The target was a YD repeat-containing protein from Pseudomonadota, possibly a single domain of it.

Target sequence: MSPRFFLSYTGVRLPLQLVEELPEATLRNRNTWFRAEYDAQGALIRVEKIVYGEVEMTHRYTYDSELRLQEAIVTFADEEPQIMRFSEASA

Starting minibinder: MEELVFEKLREEFPDAEILRVVKEDENSLVFEALIEGEEYKVNVSFEEDDDGRKWADMKFEPVGSNLTLYFRYVEI

A model of the two together, with the target as the first chain:
Amino acid sequence: MSPRFFLSYTGVRLPLQLVEELPEATLRNRNTWFRAEYDAQGALIRVEKIVYGEVEMTHRYTYDSELRLQEAIVTFADEEPQIMRFSEASA
Amino acid sequence: MEELVFEKLREEFPDAEILRVVKEDENSLVFEALIEGEEYKVNVSFEEDDDGRKWADMKFEPVGSNLTLYFRYVEI
Repeated sequence: MSPRFFLSYTGVRLPLQLVEELPEATLRNRNTWFRAEYDAQGALIRVEKIVYGEVEMTHRYTYDSELRLQEAIVTFADEEPQIMRFSEASA
Repeated sequence: MEELVFEKLREEFPDAEILRVVKEDENSLVFEALIEGEEYKVNVSFEEDDDGRKWADMKFEPVGSNLTLYFRYVEI
């Protein structure tokens, strides 16, 4: 699917709840926006925060067969990726 | 700027306790807090967009292992 663009997100939980969708043509007027990618089922699988044309943060999401968030990989430009697993029982 | 950040934190985590401010400068704030009984280091970057709106980009890193990261991006 084509990417979608957003001004912000709300709440504190993953996956990010993107809000205030932006037309692609308006991105030239802004220094900061979020780029969202979706799978064929319409689920959010990747989010990039763009600041002055550079990716500052990336989220990648994996879902289980019931479309519940299973894993999130969060990468900041100057840090190692952090992996969060959901629905897995603690060992 | 601290007061607005702490207000926004408590909107999401009403019982949060601010423990100490670690660093503060023109564009950032780093502080430690108890959130749901667990200690977090909160890194805040302040951003201004081209139309003058100001934002706090907050990353909540747990001090202990195996705790949940939180993220908040909010206009201030």

All structures and changes in binding described here were computed, not measured.

The variant E12Q, W55F was predicted to weaken binding relative to the parent sequence (the best design so far, initially the starting one). Binder E12, in helix 1, had rested against target G11 and V12, and W55, in strand 4, against target L7 and S8. The smaller ring may have covered less surface, but the variant could not be placed reliably, and neither mutation was isolated.

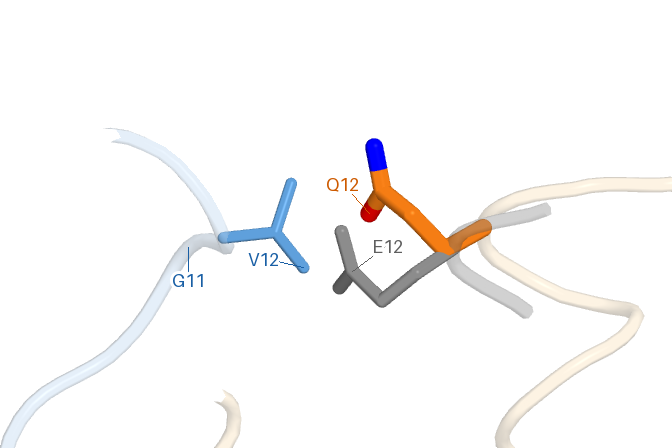
E12Q beside target G11 and V12, with the old side chain gray, the new one orange and target residues blue. Throughout, dashed lines are the polar contacts of just the one model drawn; the text goes by what most predictions agree on, which may be fewer bonds.

Mutating strand 3 with E47W and D49Y was expected to hurt badly. Binder E47 had formed a salt bridge with target K49, while D49 had grazed target R30 and N31. No dependable model of the complex emerged, though bulky aromatics would plausibly suit these basic partners less well than acids.

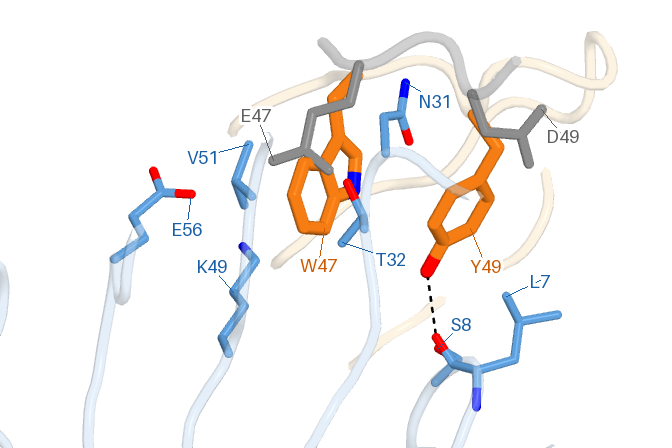
E47W and D49Y with target residues including N31, K49 and E56.

E12L with R53K was predicted to be very damaging. Leucine removed the binder's charge beside target G11 and V12, and lysine shortened a strand 4 side chain that had only brushed target L7 and E20. The binding mode became uncertain, and the old contacts did not explain so large a loss.

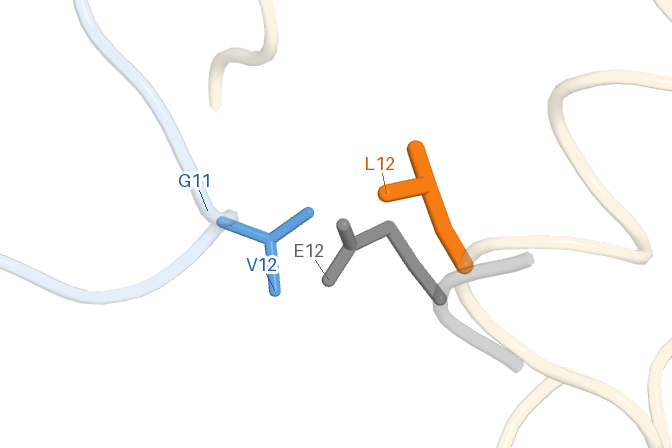
E12L near target G11 and V12, with the variant overlaid on the parent's pose.

K59R and F71L together were predicted to strengthen binding, and this variant became the parent sequence. In binder strand 4, R59 kept the lysine's contact with target F76 and added a salt bridge to E79, perhaps through its longer reach. In strand 5, F71 had lain against target Y9, L14, M57, H59, V74 and F76. Of these, L71 retained only Y9, but it gained a backbone-to-backbone hydrogen bond with target V12. Binder Y70 also hydrogen-bonded to target R13. The polar gains may have outweighed the lost packing.

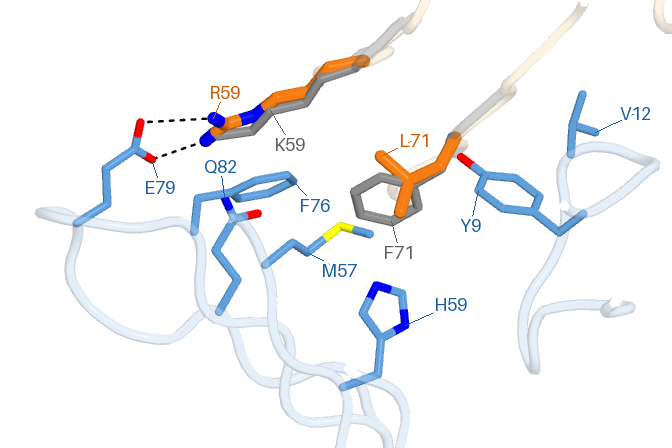
F71L and K59R with target residues including Y9, V12, F76 and E79.

A large reduction in affinity was expected from R72E and Y73M, both in strand 5. Binder E72 still touched target V12 but lacked the arginine's backbone hydrogen bond to target Y9. Binder Y73 had spanned target S8, Y9, F34 and K49, whereas M73 reached only Y9. New contacts elsewhere, including a salt bridge from binder R53 to target E20, apparently could not compensate.

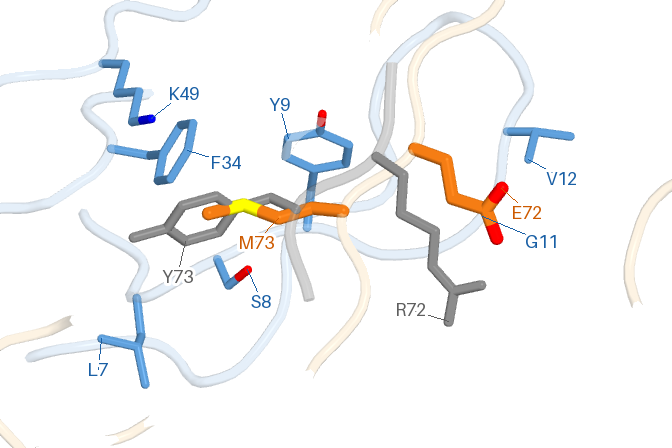
Y73M and R72E with target residues including S8, Y9, V12, F34 and K49.

The pair L71K, Y73H was predicted to destabilize the complex severely. It put a charge at binder position 71, which faced a largely nonpolar patch around target Y9, and a smaller ring at 73, beside target F34 and K49. Either could have been costly, but the modelled arrangement was too uncertain to tell.

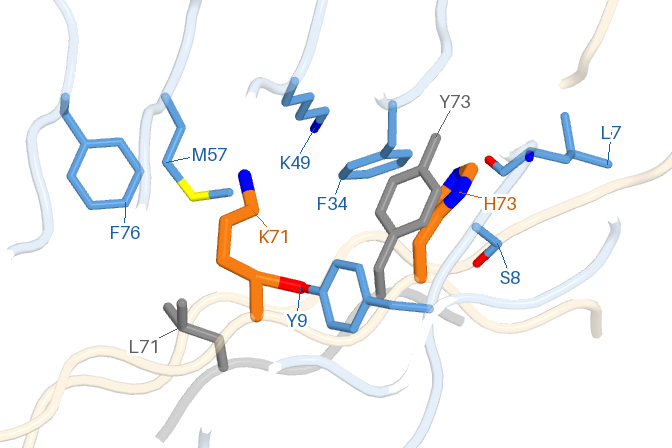
L71K and Y73H with target residues including Y9, F34, K49 and M57.

On its own, the loop mutation L67N was expected to hurt. Binder L67 had skimmed target M84, and the polar asparagine made no lasting contact. Farther away, a hydrogen bond to target N31 from the backbone of binder E48 gave way to one from D50. These small changes offered no clear explanation.

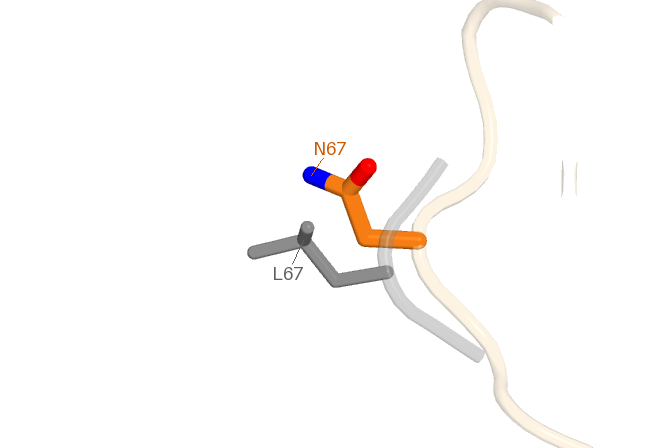
L67N, with no target residue near enough to be drawn.

F13Y combined with L67M was predicted to weaken binding greatly. Binder F13, in a loop, had leaned on target V12, and L67 had been marginal to the interface. An added hydroxyl may have been unwelcome beside the valine, although no trustworthy structure was available to support this.

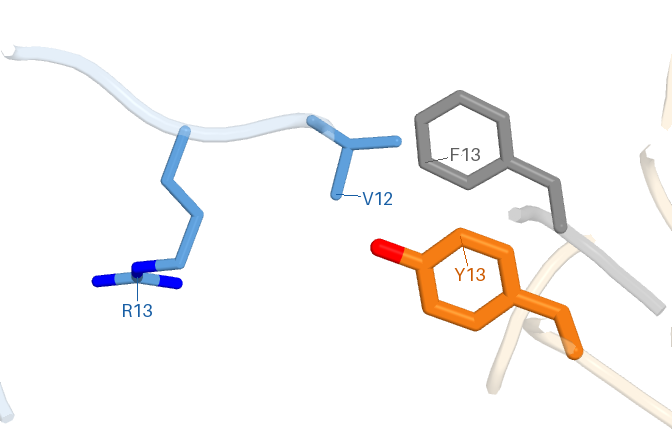
F13Y beside target V12 and R13.

The variant T68H, Y70L was predicted to be advantageous and was adopted as the parent sequence. In the binder's loop, T68 had made no consistent contact, whereas H68 lay against target M84 and F86 and hydrogen-bonded to the backbone of R85. Binder L70 stayed against target R13 but gave up the tyrosine's hydrogen bond to it and its contact with V12. Binder L69 also reached target F76. The histidine ring, both flat and polar, seemed the likelier source of the gain, but it was not tested alone.

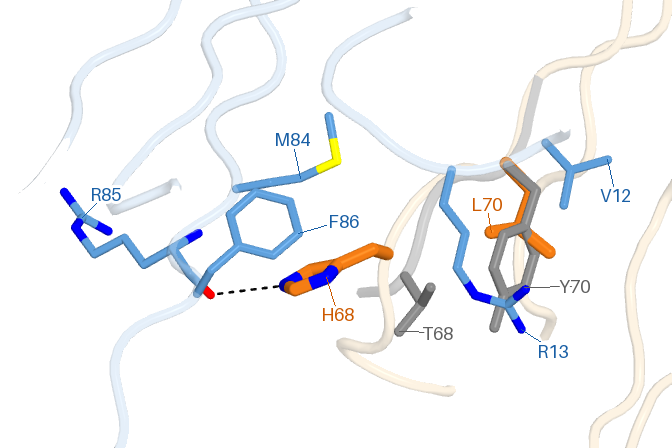
Y70L and T68H with target V12, R13, M84, R85 and F86.

Introducing F13E and D49H was expected to reduce affinity sharply. Binder H49 picked up contact with target T32, but E13 lost the phenylalanine's hold on target V12, as might be expected of a charge beside a nonpolar side chain. Binder E12 also left that valine, and the links from binder E36 to target R13 and from binder H68 to target R85 disappeared.

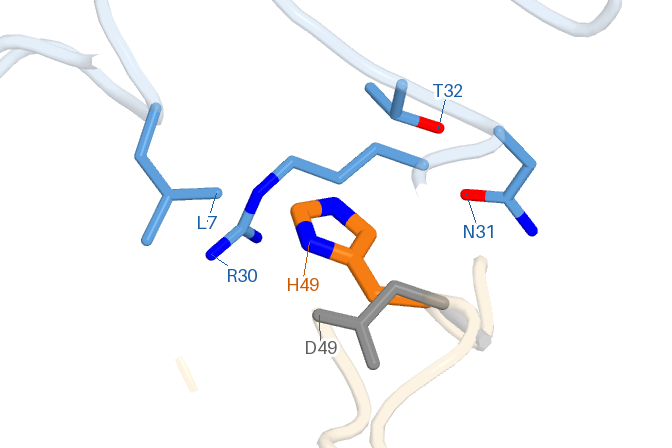
D49H with target L7, R30, N31 and T32.

D50S was predicted to stabilize the complex and was carried into the parent sequence. Binder D50, in a loop, had hydrogen-bonded to the side chain and backbone of target N31, while S50 bonded to the backbone of target N29 instead. Neighboring binder D49 now settled against target R30, forming a salt bridge with it and a hydrogen bond to the N31 backbone. A small, neutral residue between binder D49 and D51 may have eased the crowding of negative charge and let D49 engage.

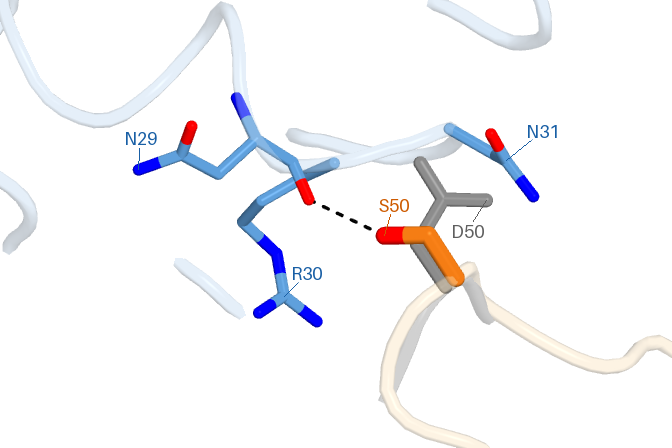
D50S with target N29, R30 and N31.

Tried in this new background, L67N was again predicted to weaken binding. Binder N67 only just reached target M84, where the leucine had no persistent contact. Elsewhere, binder S50 bonded to the target N31 backbone, and D49 lost its interactions with R30 and N31. That loss may have mattered, though its connection to position 67 was unclear.

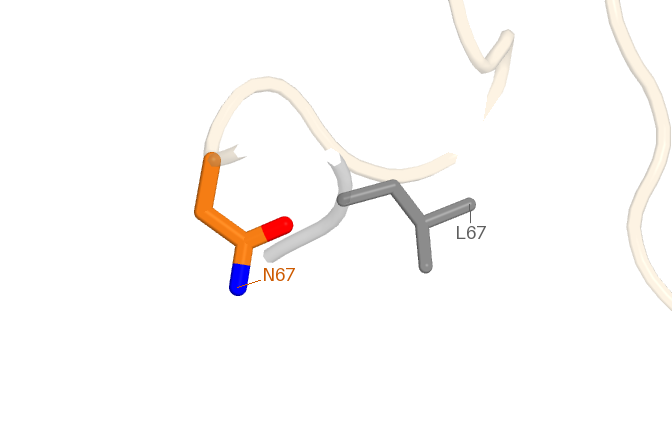
L67N, shown without target residues because none lay close enough.

L69F was predicted to be tolerated, with essentially no change in binding, and was not retained. In the binder's loop, the ring kept the leucine's contacts with target V74, F76 and M84 and added Q82. However, the backbone hydrogen bond between binder L71 and target V12 was lost, possibly cancelling any benefit.

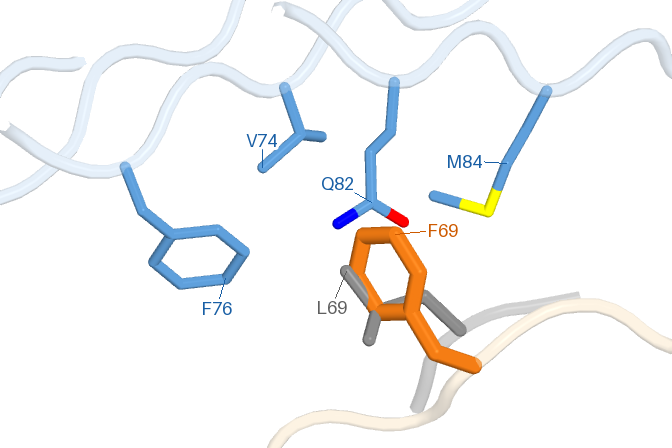
L69F with target V74, F76, Q82 and M84.

Affinity was expected to fall with L71M. The longer, flexible binder side chain reached target L14, H59 and V74, but lost the contact with Y9 and the backbone bond to V12. Binder D49 also let go of target R30 and N31. The new packing, and a salt bridge from binder R53 to target E20, seemed a poor exchange.

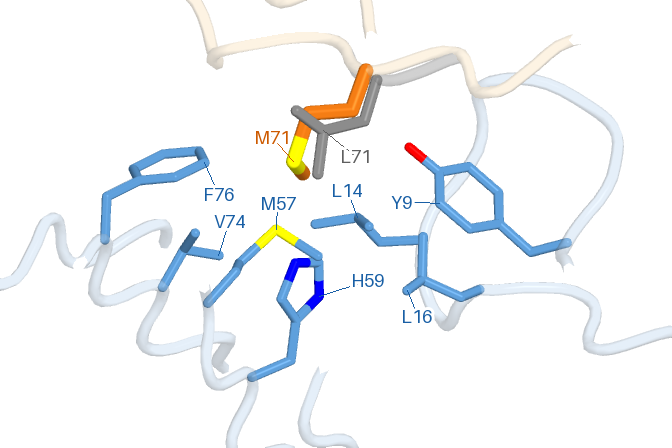
L71M with target residues including Y9, L14, H59 and V74.

Pairing F13Y with L71M was predicted to be highly damaging. Binder M71 met target H59 and F76, again without the Y9 contact or V12 bond, and binder D49 again disengaged. Binder Y13 kept only a glancing contact with target V12. Since L71M alone had cost less, the tyrosine probably added to the harm.

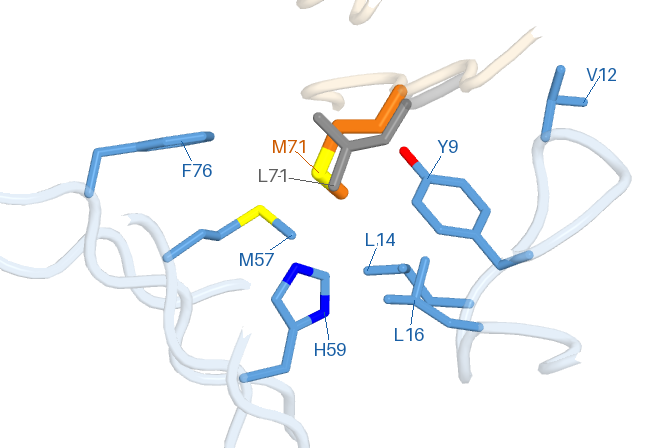
L71M with target residues including Y9, V12, H59 and F76.

E47A and R53Y were jointly expected to hurt a great deal. Alanine could not maintain the binder's salt bridge to target K49, while R53 had made only faint contact with target L7. The model gave no reliable placement, but as with the earlier E47W variant, removing this acid accompanied a large loss, despite its closeness to the like-charged target E56.

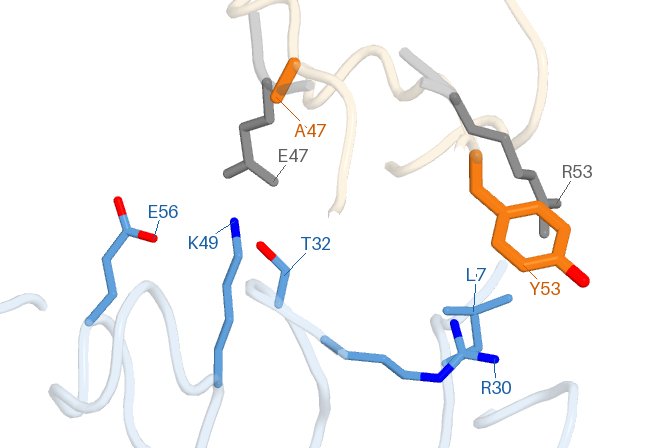
E47A and R53Y with target L7, R30, T32, K49 and E56.

The combination L71F, R72G was predicted to destabilize the complex. Binder F71 regained its broad contact with the target patch, extended it to M84 and kept the backbone bond to V12. Binder G72 preserved the backbone bond to target Y9 but had no side chain to cover V12, and glycine may also have loosened the strand. Binder D49 lost its hold on target R30 and N31.

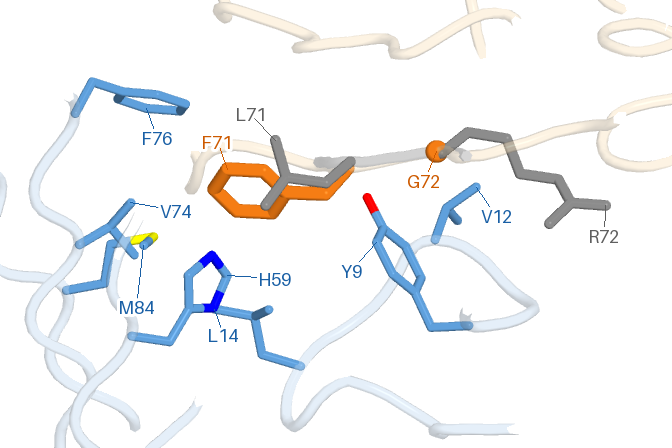
L71F and R72G with target residues including Y9, V12, L14, V74 and F76.

With L67N and L71F, binding was predicted to weaken substantially. Binder N67, like the leucine, stayed clear of the target, while F71 packed widely and kept its bond to target V12. Binder D49 once more lost target R30 and N31. L67N alone had been less harmful, suggesting that the larger ring brought no advantage despite its extra contacts.

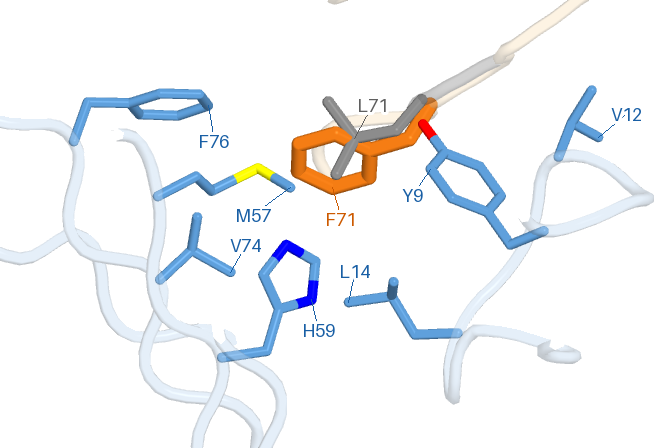
L71F with target Y9, V12, L14, M57, H59, V74 and F76.

The best design overall carried D50S, K59R, T68H, Y70L and F71L. It was predicted to bind far more strongly than the starting design, and its interface was modelled with confidence.

Final sequence: MEELVFEKLREEFPDAEILRVVKEDENSLVFEALIEGEEYKVNVSFEEDSDGRKWADMRFEPVGSNLHLLLRYVEI

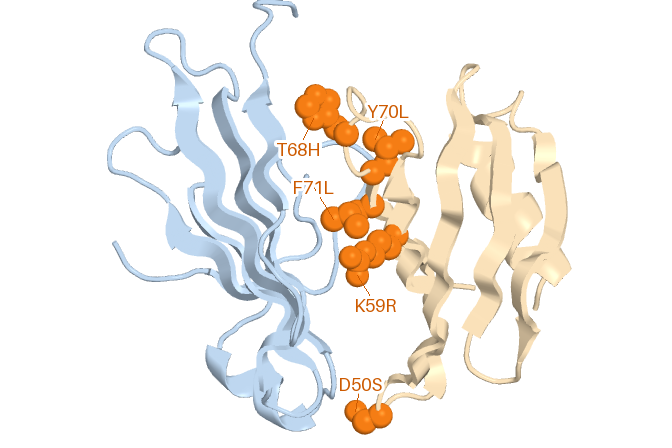
The final complex, with the target pale blue, the binder pale orange and the side chains changed from the start as orange spheres.

For this target, the predictions favored a binder strand held by backbone hydrogen bonds from positions 71 and 72 to target V12 and Y9. They preferred leucine to methionine at 71, and apparently to phenylalanine, even though both touched more of the target. Binder R72 and F13 covered target V12, while Y73 and W55 supplied large aromatic surfaces along target L7 to Y9. Beside target M84, F86 and F76, the favored design had histidine at 68 and leucine at 69, where phenylalanine served about equally well.

Around this core, the predictions favored complementary charges: binder E47 and D57 for target K49, D49 and D51 for target R30, E36 for target R13, and R59 for target E79. Serine was preferred to aspartate at binder position 50, probably because it let D49 engage. The predictions argued against asparagine at 67 and methionine at 71. Less certainly, since these changes came in pairs, they also disfavored replacing binder E12, F13, E47, R72 or Y73.